# Mutating an antibody Fv against a DUF721 domain-containing protein

The target, from Marinilabiliaceae: MERKDAQHIKSIIKEYLSQNRDLDHKMLENRVVRSWEKVIGKTVARATTNIYVYQGTLYLSINSSVMRNELLMLKDKIMQALNEEVGHQIVTAIVIR

The starting Fv: VH: EVQLQESGPSLVKPSQTLSLTCSVTGDSVTSYFWSWIRKFPGNKLEYMGYISSGGSTRYHPSLKSRISITRDTSKNQYYLQLNSVTTEDTATYYCARTPNDYWGQGTSVTVSS VL: DIVLTQSPATLSVTPGDSVSLSCRASQSIFNPLHWYQQKSHESPRLLIKYASSLESGIPSRFSGSGSGTDFTLSINSVETEDFGMYFCQQSFDYPATFGGGTKLEIK

Predicted structure:
């Protein structure tokens, strides 16, 4: 009855690989958030009251309507700059509130 | 420590394909963006393009019809192909990890009959 | 493409002088502006990233400033090892572009 051992080992390997992919993805999302100030500069970063990534979307809360409008016009360039900084295509959309 | 080294021919005839290899040690070609940059006579630098961690590519618009950047993750190498070269492609070619400070030593390529 | 204009093209100085090198972008690039040194027969060496962040291992006599369109690399008390070419590079908008360079040479 050695086939039970082989199936158990396959299951453990699958779970390990899944957990490592999830951790890697979360670490890259955190790198996106940490790169915000580098890319956009201190002035915009100080006006950023909340920032996070969820399901490939970067969510930004900006406490200046002038800055929100400027960032909205540059969403694609900002997204590309952040992804290039972290070395991975993590951000696929930006929402500015 | 991350190290990059370019290899390939130093002389290519016009209309041929320039093929270069960048060998990477100390990091994985799947971890960052990996780029090709060239320096023309007269000290002008041009960012030619990159391959991302996921394998997608982006090329300088002036080169997009004749450039290809590919990789072999098992050898930890990435490659430049530049088709239909002319004497204007004579340059020193660098591979680099972008945006960090890791560059190869550079390889001089002359396009001449 | 974003054009980076470096000035002056050549700067002749005596060791011990303090100098400033200019890089001007054709449009605002916010903060991703980087400075490189390249000596003869060497690959480029990153000095400053993101306008003002000194790269590890680079002497503190180098500093960077600016944002948006106007950026400056400063060298306080130039040493003989500092002579060579200096390039700025932007990474905000694709394709990444380089300035034409400033040659720092001995007077």
């Amino acid at each position: 009855m050695e086939r039970k051992d082989a199936q158990h080992i396959k299951s453990i390997i699958k779970e390990y690989l899944s957990q490592n992919r999830d951790l890697d993805h979360k670490m890259l999302e955190n790198r996106v958030v940490r790169s915000w100030e580098k890319v956009i500069g201190k002035t915009v970063a100080r006006a950023t009251t909340n920032i996070y990534v969820y399901q490939g979307t970067l969510y930004l809360s900006i406490n200046s309507s002038v800055m929100r409008n400027e960032l909205l016009m540059l969403k694609d360039k900002i997204m590309q700059a952040l992804n290039e900084e972290v070395g991975h295509q993590i951000v696929t959309a930006i929402v500015i509130r | 420590e991350v190290q990059l080294q370019e290899s390939g021919p130093s002389l290519v005839k016009p209309s041929q394909t320039l093929s270069l290899t960048c060998s990477v040690t100390g990091d994985s070609v799947t971890s960052y963006f990996w780029s090709w940059i060239r320096k023309f006579p007269g000290n002008k630098l041009e960012y030619m393009g990159y391959i991302s961690s996921g394998g997608s590519t982006r090329y300088h618009p002036s080169l997009k019809s004749r450039i290809s950047i590919t990789r072999d993750t098992s050898k930890n190498q990435y490659y430049l192909q530049l088709n239909s070269v002319t004497t204007e492609d004579t340059a020193t070619y660098y591979c680099a990890r972008t945006p960090n400070d890791y560059w190869g030593q550079g390889t001089s390529v002359t396009v001449s009959s | 493409d974003i054009v980076l204009t470096q000035s002056p093209a050549t700067l002749s100085v005596t060791p011990g002088d303090s100098v400033s090198l200019s890089c001007r972008a054709s449009q605002s690039i916010f903060n991703p502006l980087h400075w490189y040194q390249q000596k003869s027969h060497e690959s480029p060496r990153l000095l400053i990233k993101y306008a003002s962040s000194l790269e590890s291992g680079i002497p503190s006599r180098f500093s960077g400033s600016g944002s948006g369109t106007d950026f400056t690399l400063s060298i306080n008390s130039v040493e003989t090892e500092d002579f060579g070419m200096y390039f700025c590079q932007q990474s905000f908008d694709y394709p990444a572009t380089f300035g034409g360079g400033t040659k720092l040479e001995i007077k």

Numbering is sequential along each chain. Binder residues are marked VH or VL, and unmarked residues belong to the target.

The largely helical site included a hydrophobic patch (Val39, Ile40, Val44, Leu74, Ile78), the basic Lys38 and Lys77, the acidic Glu84 and Glu85, and a loop from Gly87 to Gln89. All structures and outcomes here were computed, and none was tested experimentally. Each mutant was built on and compared with the reference, the best design up to that point.

1. VL Pro32Ala and VL Tyr94His replaced a proline that rested on Val39 and a tyrosine that grazed Glu84. Predicted binding rose, and the mutant became the reference. The alanine only brushed Val39 and the histidine had no steady partner, but VL Phe30 traded Glu70 for Val44 and VL Lys49 paired with Glu85. The gain may have been indirect and could not be assigned to either mutation.

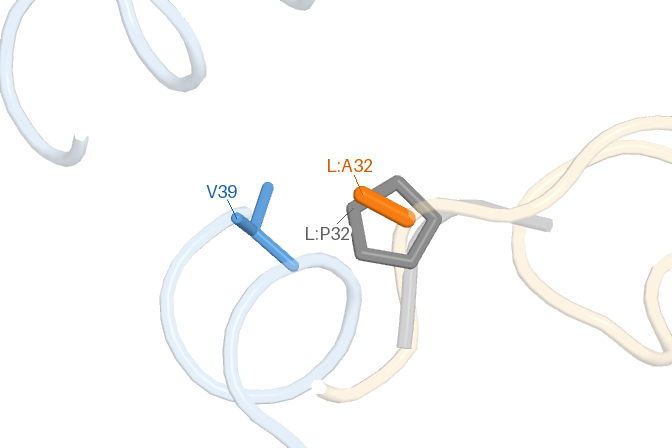
VL Pro32Ala beside Val39, with the old side chain gray, the new one orange and target residues blue. Only one of the repeated predictions is pictured each time, with dashes for its possible hydrogen bonds; only those that persist from model to model count as bonds in the text.

2. VL Phe92Tyr added a hydroxyl to a ring lying against Lys77 and Ile78. It made the Fv a far poorer predicted binder than the reference. No reliable complex emerged, so the cost of burying a polar group was only a possible explanation.

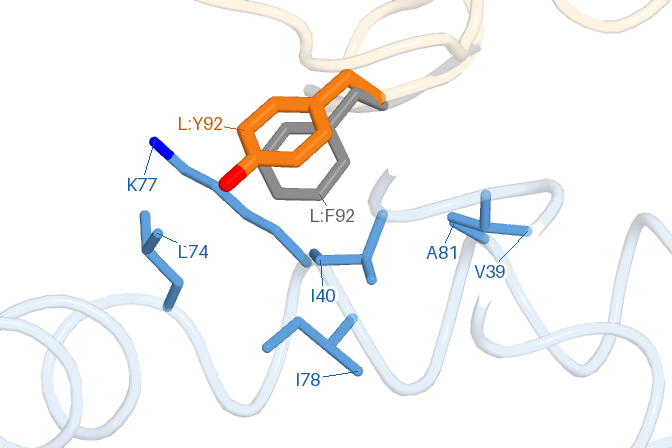
VL Phe92Tyr overlaid on the reference pose, near Leu74, Lys77 and Ile78.

3. VL Tyr50Ile removed a ring that touched Lys38, Val39 and Glu85 and hydrogen-bonded to the last. Modelled affinity was severely compromised, and the Fv could not be placed with confidence. Isoleucine probably could not substitute for the broad ring and its hydroxyl.

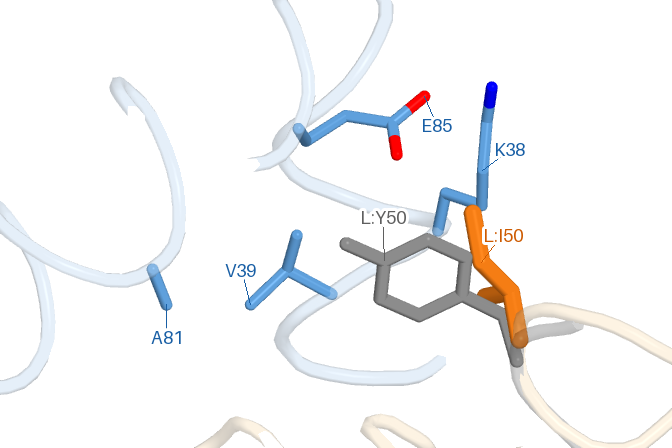
VL Tyr50Ile overlaid on the reference pose, near Lys38, Val39 and Glu85.

4. VL Ala96Arg lengthened a side chain that had no steady target contact. It rendered the Fv stickier in the prediction and was carried forward. The arginine formed a salt bridge with Glu84, probably helping by reaching a charge inaccessible to alanine.

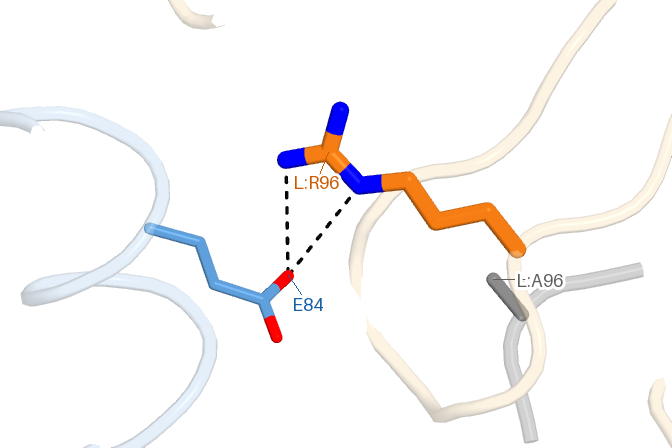
VL Ala96Arg beside Glu84.

5. VL Phe30Tyr altered a ring lying on Ile40, Val44, Leu71 and Leu74, while VL Ser53Thr changed a residue with no steady partner. Predicted complex formation suffered a large loss. The tyrosine kept all those contacts but Leu71, and the threonine made none. A hydroxyl may have suited this hydrophobic patch poorly, though the contacts changed little.

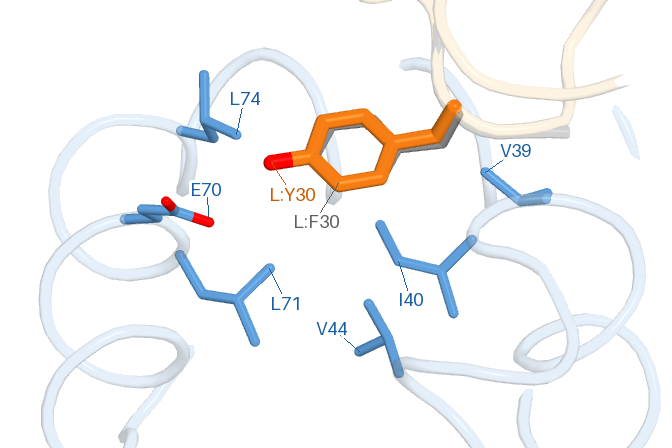
VL Phe30Tyr among Ile40, Val44, Leu71 and Leu74.

6. VL Ser91Tyr enlarged a residue that just reached Ala81. Set against the reference, its computed binding was far inferior. The tyrosine grazed Glu84 and, despite new contacts elsewhere, VH Tyr50 lost Glu84 and VH Arg58 lost Gln80. The bulky ring probably disturbed its neighbours.

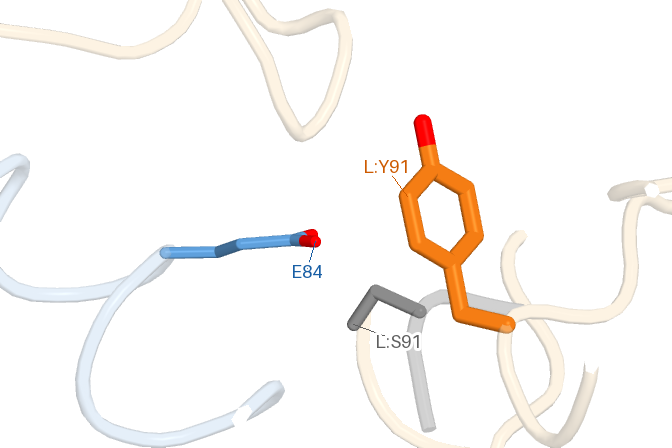
VL Ser91Tyr beside Glu84.

7. VH Phe33Gly removed a ring covering Glu84, Gly87 and His88, and VH Pro99Ile replaced a proline against Glu85. Predicted binding fell steeply, with no dependable pose. Losing the ring was a plausible cause, but either mutation could also have changed loop shape.

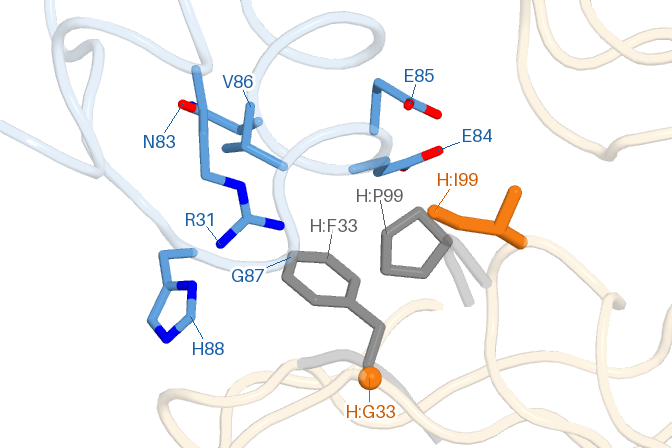
VH Phe33Gly and VH Pro99Ile overlaid on the reference pose, near Glu84, Glu85, Gly87 and His88.

8. VH Ser52His changed a residue that brushed Gln89, and VL Asn31Arg one that touched Gly41 and hydrogen-bonded to the backbones of Lys38 and Val39. The pair made a much poorer predicted binder. The histidine still brushed Gln89. The arginine kept Val39 and Gly41 but lost the Lys38 bond, and VL Phe30 left Val44. The short amide may have fitted the target backbone better.

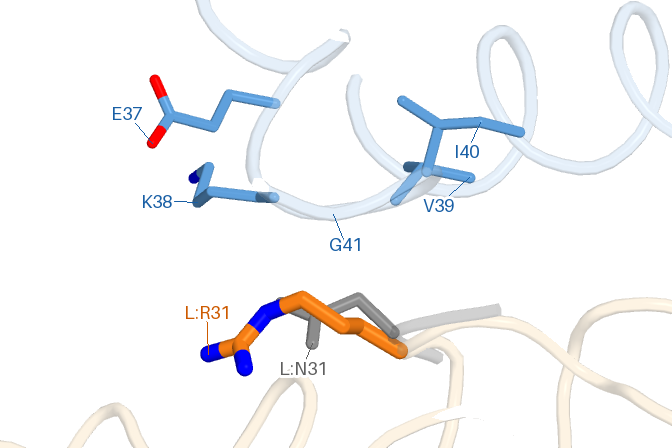
VL Asn31Arg beside Lys38, Val39 and Gly41.

9. VL Tyr50Ile, now in a reference carrying VL Arg96, again removed the ring against Lys38, Val39 and Glu85. Expected affinity was greatly reduced. The isoleucine touched all three but could not hydrogen-bond to Glu85, suggesting that aliphatic packing alone was insufficient here.

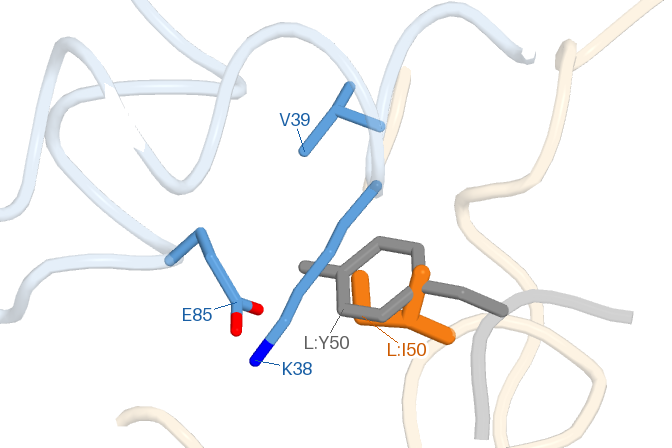
VL Tyr50Ile beside Lys38, Val39 and Glu85.

10. VH Pro99Asn replaced the proline against Glu85, and VL Phe30Leu the ring on Ile40, Val44, Leu71 and Leu74. The modelled Fv became far less sticky. The asparagine added a hydrogen bond to the Glu85 backbone, but the leucine merely grazed Ile40. Lost hydrophobic coverage probably outweighed the new bond.

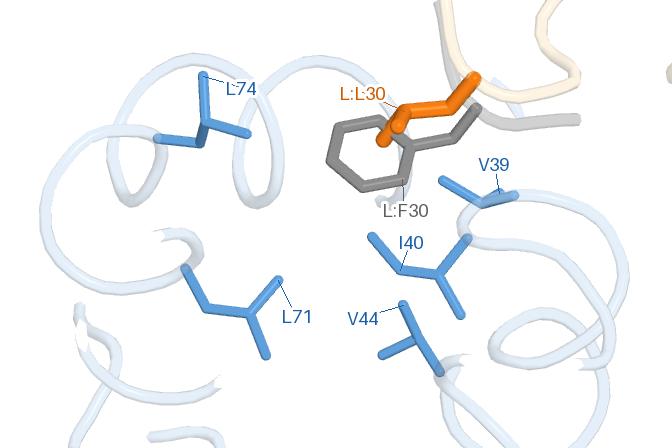
VL Phe30Leu among Ile40, Val44, Leu71 and Leu74.

11. VL Ser53Glu and VL His94Arg placed charges at two positions lacking steady target contacts. The predicted consequence was a gain in binding, and both entered the reference. The glutamate formed a salt bridge with Lys38. The arginine formed another with Glu84, lay against Gln80 and hydrogen-bonded to its backbone. Charge complementarity probably helped, though each mutation's share was unknown.

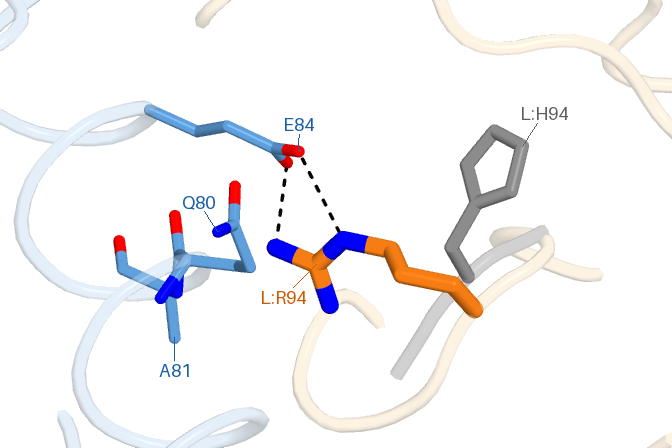
VL His94Arg beside Gln80, Ala81 and Glu84.

12. VH Phe33Thr removed a ring spanning Asn83, Glu84 and Gly87 to Gln89, while VL Arg96His replaced a salt-bridge partner of Glu84. Computed binding was far inferior to that of the reference. The threonine only skimmed Glu84 and Gly87, and the histidine held Glu84 by a hydrogen bond instead. Reduced packing and weaker charge pairing could both have contributed.

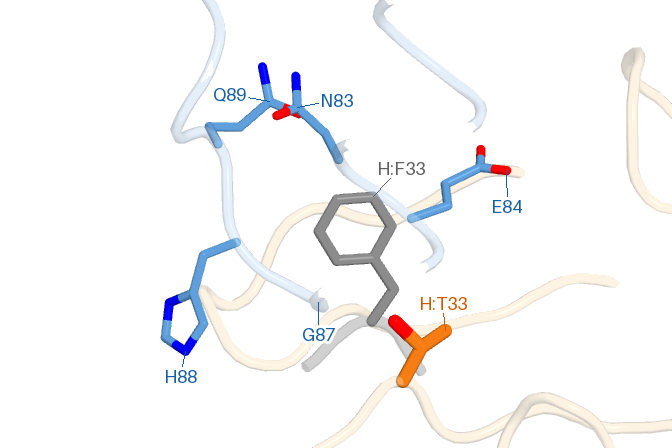
VH Phe33Thr beside Asn83, Glu84, Gly87, His88 and Gln89.

13. VH Tyr50Ile replaced a ring that touched and hydrogen-bonded to Glu84, and VL Phe92Leu one that met Val39, Leu74, Lys77 and Ile78. Predicted binding went down. The isoleucine scarcely reached Glu84 and the leucine kept only Lys77, suggesting that these smaller side chains left the interface underfilled.

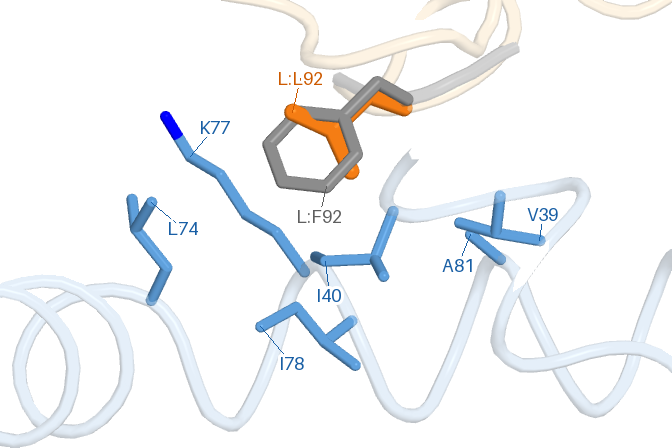
VL Phe92Leu among Val39, Leu74, Lys77 and Ile78.

14. VL Phe30Gln and VL Ser91Gln replaced the ring on Ile40, Val44 and Leu74 and the serine that brushed Ala81. They made a far poorer predicted binder, whose position on the target was uncertain. Polarity at the hydrophobic patch or crowding near Ala81 might have been responsible.

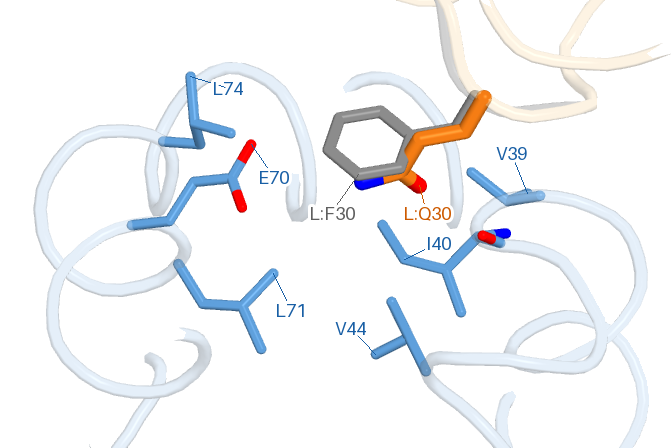
VL Phe30Gln overlaid on the reference pose, near Ile40, Val44 and Leu74.

15. VH Ser31Thr changed a residue lightly touching Gly87 and His88, and VL Tyr50Arg the ring against Lys38, Val39 and Glu85. Modelled affinity was badly compromised. The threonine had no steady contact. The arginine paired with Glu85 but lost Val39 and brought its positive charge near Lys38, whose bridge to VL Glu53 disappeared. Repulsion and loss of the ring probably outweighed the new pairing.

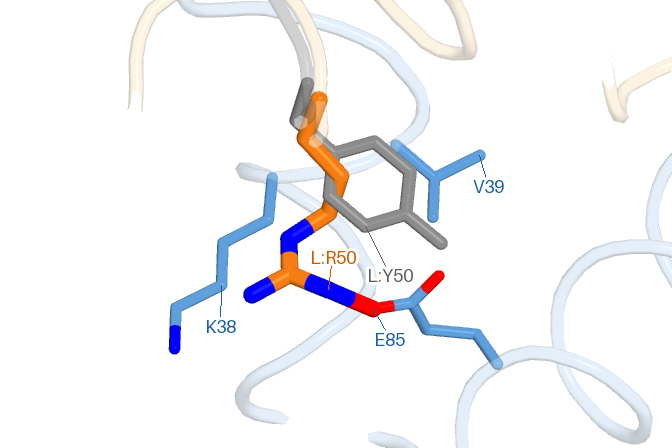
VL Tyr50Arg beside Lys38, Val39 and Glu85.

16. VH Tyr32Thr altered a residue that touched Gly87 and shared a backbone hydrogen bond with it, while VL Ala32Leu enlarged one that grazed Val39. The Fv was predicted to be much less sticky. The threonine still held Gly87 and the leucine reached Val39 and Ala81, but VL Asn31 lost its Val39 bond and Gly41 contact. The leucine may have wedged that loop away.

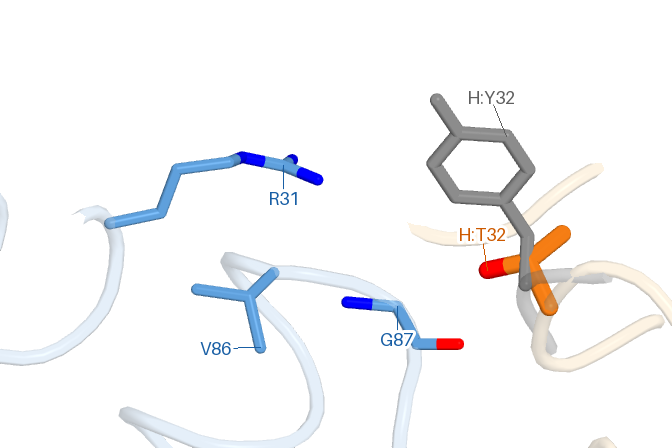
VH Tyr32Thr beside Arg31, Val86 and Gly87.

17. VL Phe30Leu replaced the ring on Ile40, Val44 and Leu74, and VL Phe92Trp the ring on Val39, Leu74, Lys77 and Ile78. The result was a large loss in predicted binding. The leucine kept only Ile40, and the tryptophan, despite its size, only Leu74 and Lys77. Shape apparently mattered as well as hydrophobicity.

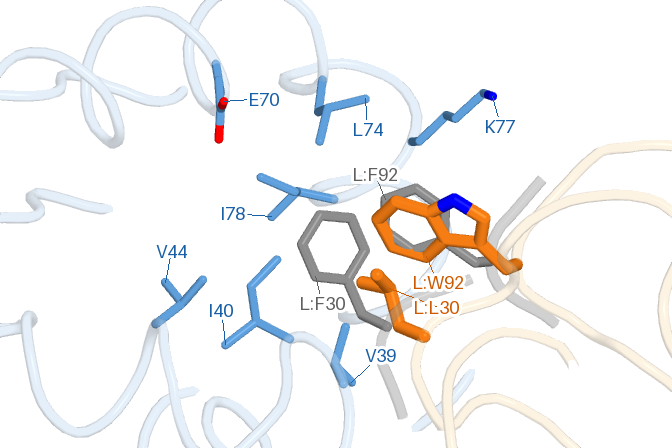
VL Phe92Trp and VL Phe30Leu among Val39, Ile40, Val44, Leu74, Lys77 and Ile78.

The best design was mutant 11, which differed from the start by VL Pro32Ala, VL Ser53Glu, VL Tyr94Arg and VL Ala96Arg. It was predicted to bind far better than the starting Fv, with a confidently modelled interface.

Its sequence: VH: EVQLQESGPSLVKPSQTLSLTCSVTGDSVTSYFWSWIRKFPGNKLEYMGYISSGGSTRYHPSLKSRISITRDTSKNQYYLQLNSVTTEDTATYYCARTPNDYWGQGTSVTVSS VL: DIVLTQSPATLSVTPGDSVSLSCRASQSIFNALHWYQQKSHESPRLLIKYASELESGIPSRFSGSGSGTDFTLSINSVETEDFGMYFCQQSFDRPRTFGGGTKLEIK

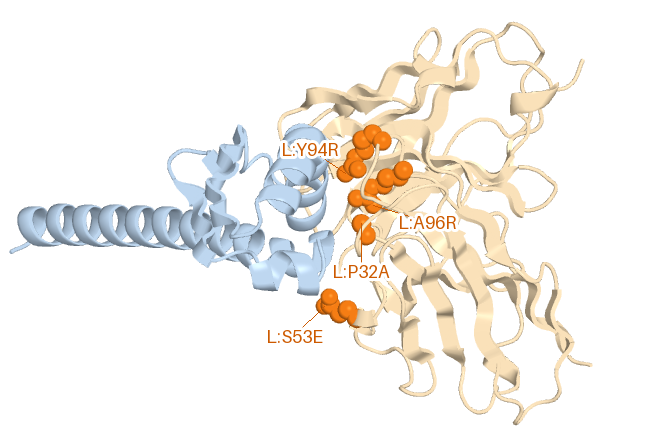
The final complex, with the target pale blue, the binder pale orange and side chains differing from the start as orange spheres.

The predictions favored an aromatic core with complementary charges around it. VL Phe30 and VL Phe92 covered the hydrophobic patch, VH Phe33 covered the Gly87 loop, and VL Tyr50 and VH Tyr50 hydrogen-bonded to Glu85 and Glu84, respectively. VL Asn31 and VH Tyr32 held the target backbone. Among the charges, VL Arg94 and VL Arg96 faced Glu84, VL Glu53 faced Lys38, and the unmutated VL Asp93 faced Lys77.

The predictions also favored small residues at VL 32 and VL 91. They disfavored shrinking the contacting rings, adding polarity over the hydrophobic patch and placing a positive charge beside Lys38. The evidence was most direct for VL Tyr50, VL Ser91, VL Phe92 and VL Arg96, each tested by a single mutation; the other preferences were inferred from paired mutations.